# A minibinder on the edge of SecB

The starting design is an 81-residue minibinder against SecB, a bacterial protein-export chaperone. All structures and outcomes here are model predictions, untested by experiment.

Target: MSDDPKPPSNGGASPQLTLHRIYLKDASFETPAGPQGFTGDTAPEINMQLGTGVQTLDENTYEVILSVTVTATAETKTVFLVEIQQAGLFDIRGFAEAEMGTLLGSYCPNVLYAFAREAVADLVAKGGFPQLLLAPVNFDALYAQHLQQQTHGQGTPAPTAH

Starting design: QRRRDRRRRAWEILQRAAAIAKAALDEALAQADDDDDDDDDDDGWFNFSINVHPRWDDDGSVTFIVIIKIDGKRFTFIIRQ

Co-folded model of the target and the binder:
Amino acid sequence: MSDDPKPPSNGGASPQLTLHRIYLKDASFETPAGPQGFTGDTAPEINMQLGTGVQTLDENTYEVILSVTVTATAETKTVFLVEIQQAGLFDIRGFAEAEMGTLLGSYCPNVLYAFAREAVADLVAKGGFPQLLLAPVNFDALYAQHLQQQTHGQGTPAPTAH
Amino acid sequence: QRRRDRRRRAWEILQRAAAIAKAALDEALAQADDDDDDDDDDDGWFNFSINVHPRWDDDGSVTFIVIIKIDGKRFTFIIRQ
């Protein structure tokens, strides 16, 4: 329902973002030696990888995918590996073109992240390990950093170092 | 002296890895704010990874070596606990 007051702009359509479906596109968990195979002689190394992807399915329909991989390694052996792809179908319309990058690169992934955190925690716990709850992620800052890294040659100012 | 409990502490460190990774990520992002701010054609595609390498020190404390990569840009932090 779009009864809310809308900003005083090109009032033909209020901006709308709707999550139509949410689903785990891929989910796997492996613990090659089981939890009892971890000797504890070295503390486990933790690798966490997160990636986002967007596919335009229709003029206003996007599949946003948040991929999360967590690997725990000890003494060069995998203690556990969890991989998920948390996906959502978003209908996004009525936003300015300049706003779309932030919606798809920050807002939508942040919506999906809550579900991805739960999936990781659940799978790790089902593997017989202490539950691993991923910390919140500042997707706005990550997206802003992503934009900076993609281009910086346009009139790069001279350093003002002292 | 309490090093015989290393396995239990290793699991505690696993549970805290996200918090340590977040602290390091926040620091990496703060350092990156010195760079130029520009757009390009890629929308919404990015990757980052966080490697947390705990190491037991002789006195029973833990040092974390944290390697963060954001779209290939690498940051390394040493966090002592």

The binder's first strand pairs with SecB's strand from Ile46 to Thr52. Its helix lays Trp11 and Leu14 against a nonpolar patch that includes SecB Phe38, Pro44 and Phe80, while the loop before its strand reaches SecB's helix around Leu142 and His146.

## Helix, strand and connecting loop

The first variant, A21G, trims a helix alanine that has no steady contact with SecB. The predicted effect is positive, and it becomes the baseline. Gly21 makes no steady contact either, and although binder Pro54 now touches SecB Glu45, the contacts do not really explain the gain.

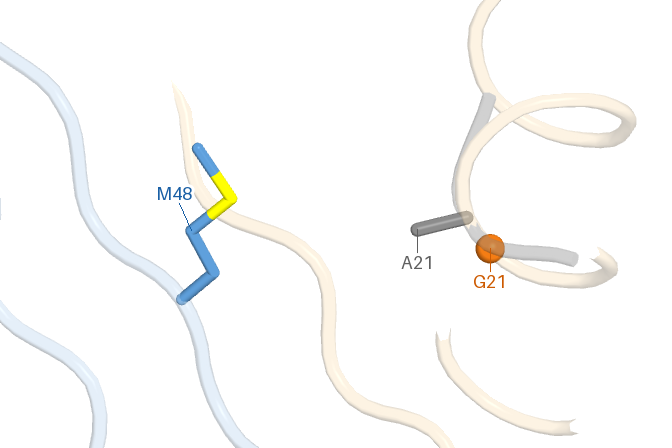
A21G near SecB Met48, with the old side chain gray, the new one orange and the target's residues blue. In every panel, a dashed line is a polar contact in that particular model; the discussion ignores those that don't recur across predictions.

F48W enlarges a strand residue that packs on SecB Met48, Leu50, Val137 and Leu142. The change is predicted to be harmless, with no advantage, so Phe48 stays. Tryptophan keeps the strand pairing but trades Met48 and Val137 for Thr52 and Phe139, while the binder's loop loses some contacts. The extra bulk seems only to redistribute the packing.

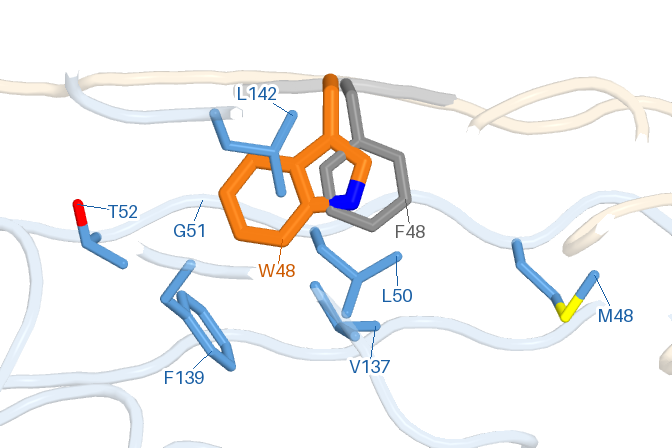
F48W among SecB Met48, Leu50, Thr52, Val137, Phe139 and Leu142.

In the loop, F46S replaces a ring that lies against SecB Thr52, Gly105, Phe139, Leu142, Tyr143 and His146, and whose backbone hydrogen-bonds to Thr52. This is predicted to weaken binding. Serine bonds to the backbone of Gly105 but loses the packing and the Thr52 bonds. A small polar group is probably a poor filling for this largely nonpolar site.

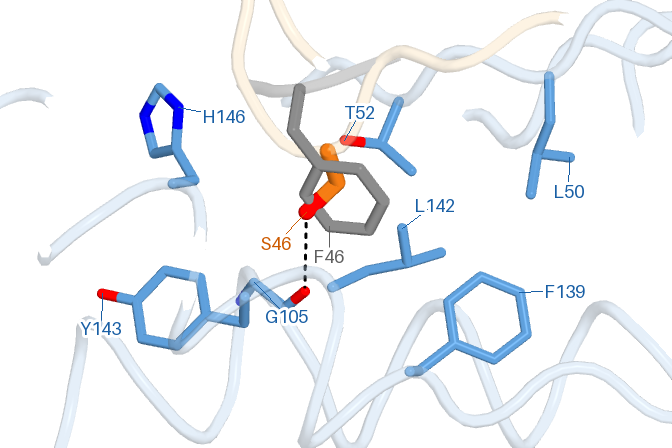
F46S beside SecB Thr52, Gly105, Phe139, Leu142, Tyr143 and His146.

K22R+V52T alters a helix lysine resting on SecB Ala135 and a strand valine that pairs with and packs on SecB Ile46. The result is a predicted loss. Arg22 only grazes Pro136, and Thr52 of the binder keeps the backbone bond without the packing. Either change could be responsible.

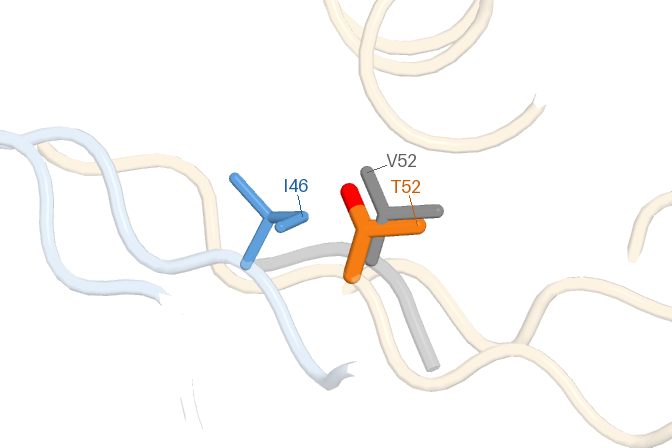
V52T next to SecB Ile46.

## The face of the helix

A10K+I13K puts lysines where the helix touches SecB Phe38 and Ala43, respectively. The predicted effect is strongly negative, and the model no longer places the binder with confidence. Long, charged side chains plausibly fit badly at these close nonpolar contacts, though their separate effects are unknown.

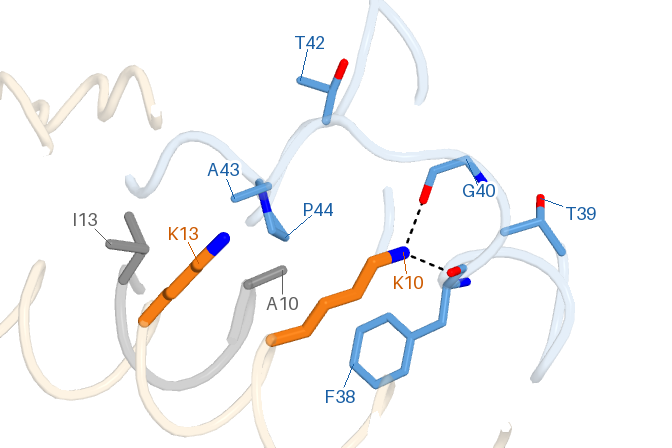
A10K+I13K near SecB Phe38, Thr39, Ala43 and Pro44.

Farther along, A18V enlarges an alanine with no consistent target contact. It brings a large predicted gain and joins Gly21 in the baseline. Valine packs on SecB Leu132, Leu134 and Ala135, apparently filling hydrophobic space that alanine could not reach. Polar contacts shift too: binder Gln15 moves its hydrogen bond from SecB Gln131 to Leu133, and binder Asn51 bonds to SecB Glu45.

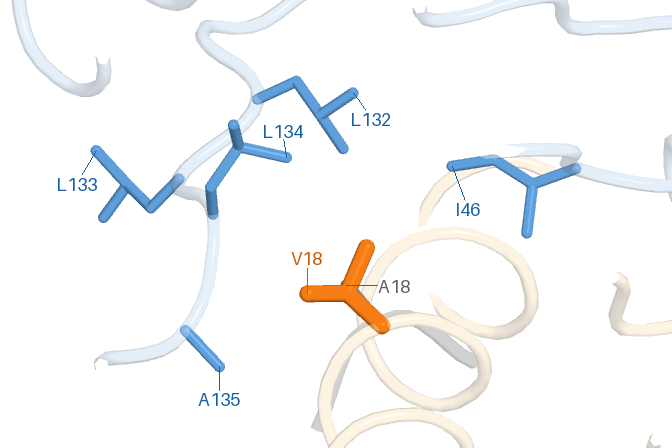
A18V with SecB Ile46, Leu132, Leu133, Leu134 and Ala135.

## The loop before the strand

G44P+F46P replaces a glycine that brushes SecB Thr52 and the phenylalanine seated against SecB's helix. The pair is predicted to be helpful and is carried forward. Binder Pro46 preserves the Thr52 hydrogen bonds and still packs on Leu142, Tyr143 and His146. The backbones of binder Pro44 and Asp43 bond to SecB His146 and Gln150, respectively, although binder Trp45 loses its backbone bonds. Prolines may hold the loop in a suitable shape, but neither can be credited alone.

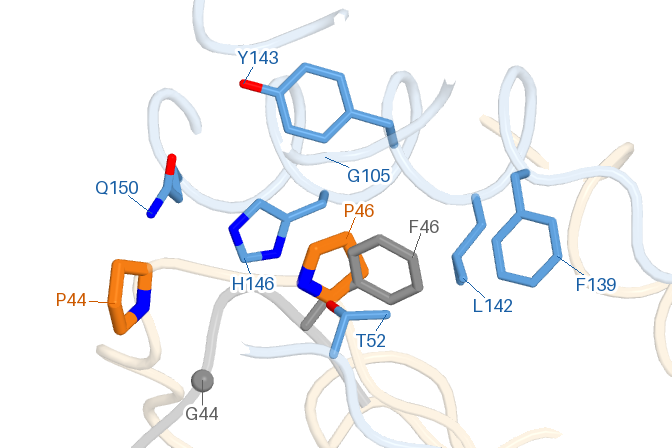
G44P+F46P near SecB Thr52, Leu142, Tyr143, His146 and Gln150.

Between the prolines, W45G removes an indole spread across SecB Thr52, Gly53, Val54, Leu104, Gly105 and Tyr143. The model predicts weaker binding. Glycine merely skims Thr52 and His146, and the bond from binder Asp43 to Gln150 disappears. The ring likely both buries surface and steadies the loop.

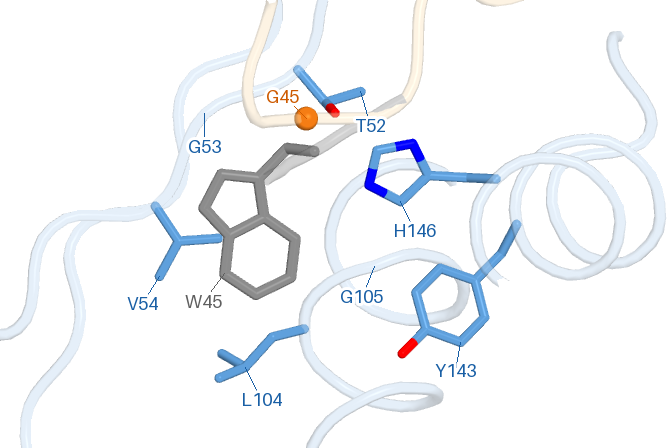
W45G against SecB Thr52, Gly53, Val54, Leu104, Gly105 and Tyr143.

A32P+D43N changes an alanine in light contact with SecB Gln145 and Gln148, and an aspartate whose backbone bonds to SecB His146 and Gln150. The predicted effect is neutral, leaving the baseline as it is. Pro32 has no steady contact, while Asn43 retains the Gln150 bond. Because that bond uses the backbone, it probably does not need the charge.

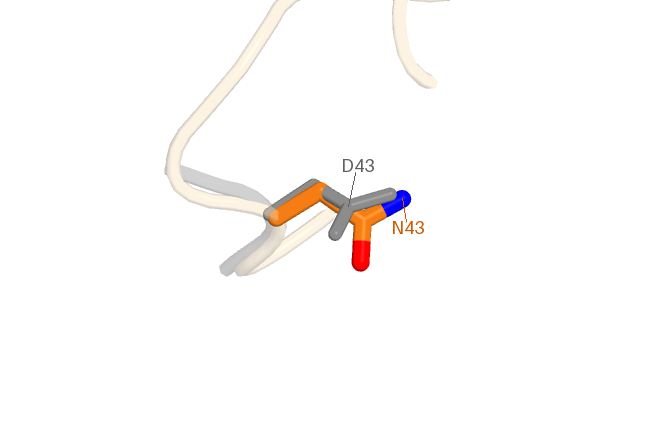
D43N, with no target residue close enough to be drawn.

## The helix's first turns and the paired strand

R7V+P54M swaps a helix arginine that grazes SecB Pro35 and Phe38, and a strand proline packed on SecB Ala43 and Pro44. Together they are predicted to be harmful. Val7 remains peripheral. Met54 gains a backbone bond to SecB Pro44 but leaves Ala43, and binder Leu14 loses its hold on that same proline. Disturbed packing may outweigh the new bond, though the two changes cannot be separated.

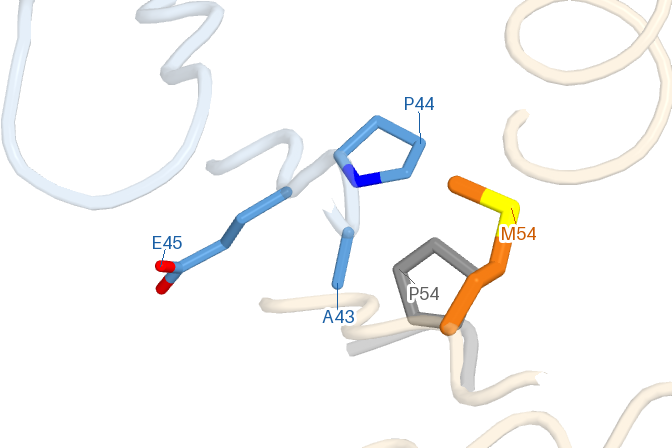
P54M beside SecB Ala43, Pro44 and Glu45.

R7K+H53F changes the same arginine and a histidine hydrogen-bonded to SecB Glu45. There is no predicted gain or loss, and neither is kept. Lys7 packs on SecB Phe38 and Thr39, Phe53 leans on Glu45, and binder Asn51 switches from Glu45 to Asn47. The hydrogen bonds to Glu45 thus look replaceable.

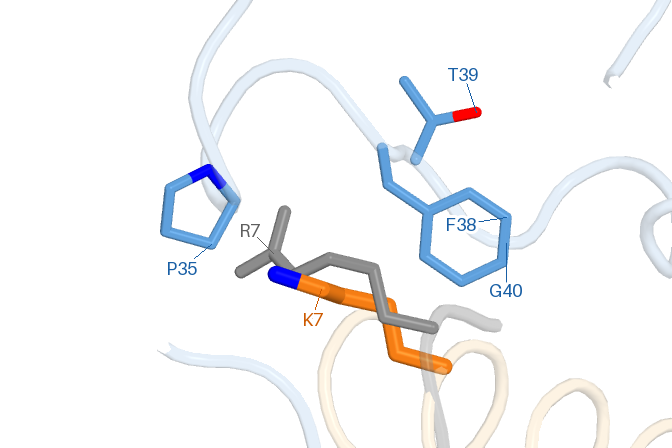
R7K near SecB Pro35, Phe38, Thr39 and Gly40.

Q15Y puts an aromatic ring on the helix where glutamine now scarcely reaches SecB Gln131. Predicted binding is about the same, so Gln15 remains. Tyrosine packs on Pro130 and Leu132 and bonds to the Gln131 backbone, but these added contacts bring no evident benefit.

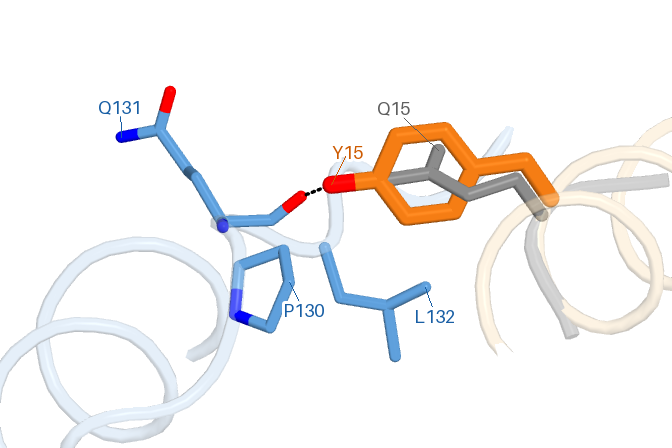
Q15Y with SecB Pro130, Gln131 and Leu132.

I50V shortens a strand residue whose backbone pairs with SecB Met48. This is predicted to make little difference and is not adopted. Valine keeps the pairing, as one would expect of another β-branched residue well suited to a strand.

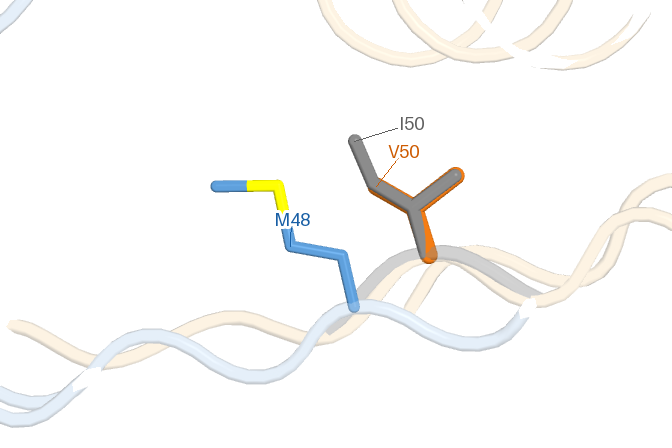
I50V opposite SecB Met48.

## Contacts around SecB's helix

P46G removes the proline ring that packs on SecB Leu142, Tyr143 and His146 and whose backbone bonds to Thr52. The predicted effect is negative. Glycine makes only glancing contacts, the Thr52 bonds go, and binder Asp43 loses Gln150. Taken with the serine variant, this suggests the site needs a nonpolar ring to seat the backbone, which either phenylalanine or proline can supply.

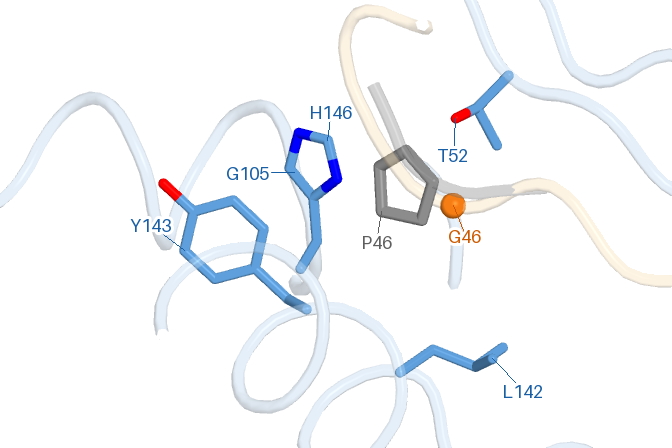
P46G beside SecB Thr52, Gly105, Leu142, Tyr143 and His146.

K22R, now alone, replaces a lysine that packs on SecB Ala135 and bonds to the Pro136 backbone. It is predicted to be harmless but no better, and lysine stays. Arginine keeps the Ala135 contact without the hydrogen bond. This points to V52T as the likelier cause of the earlier paired loss, although the baseline has since changed.

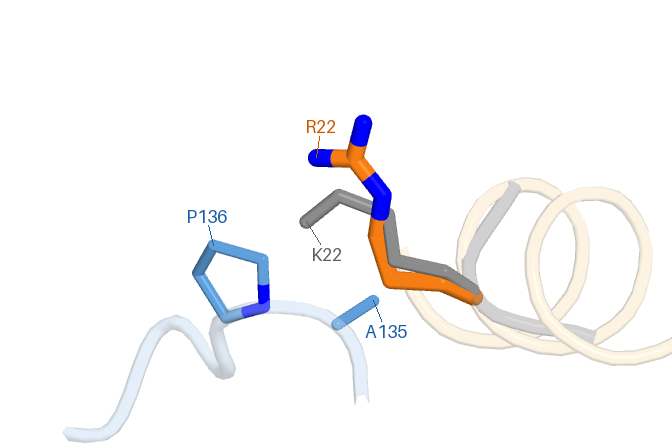
K22R near SecB Ala135 and Pro136.

## What SecB wants from a binder

The best design carries A18V+A21G+G44P+F46P. It is a large predicted gain over the start, with a confidently modelled interface.

Final design: QRRRDRRRRAWEILQRAVAIGKAALDEALAQADDDDDDDDDDDPWPNFSINVHPRWDDDGSVTFIVIIKIDGKRFTFIIRQ

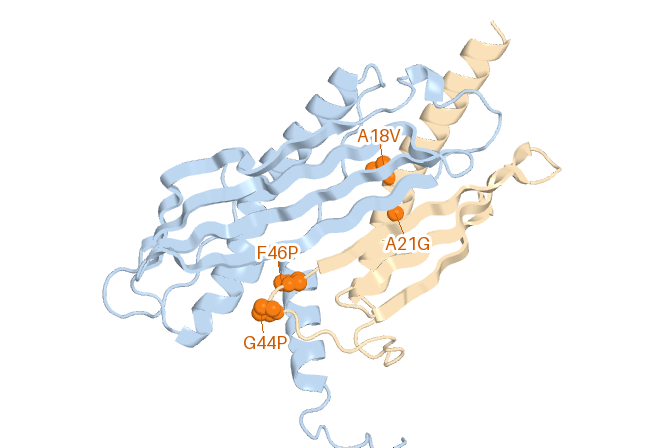
The final complex, with SecB pale blue, the binder pale orange and the side chains that differ from the start as orange spheres.

The predictions favor a strand paired with SecB through binder positions 48, 50 and 52, with an aromatic at 48, isoleucine or valine at 50, and probably a nonpolar residue at 52. In the loop, they favor a broad side chain like Trp45 and a nonpolar ring at 46, with prolines at 44 and 46 the best combination tried.

On the helix, Trp11 and Leu14 cover SecB's nonpolar patch throughout, though neither was varied. Valine is strongly preferred to alanine at 18, even though its packing is not a steady feature of the final model. Glycine is favored at 21 for unclear reasons.

The predictions argue against lysines at 10 and 13 together, glycine at 45, serine or glycine at 46, and Val7 combined with Met54. Extra bulk at 15 or 48 is tolerated but brings no predicted gain.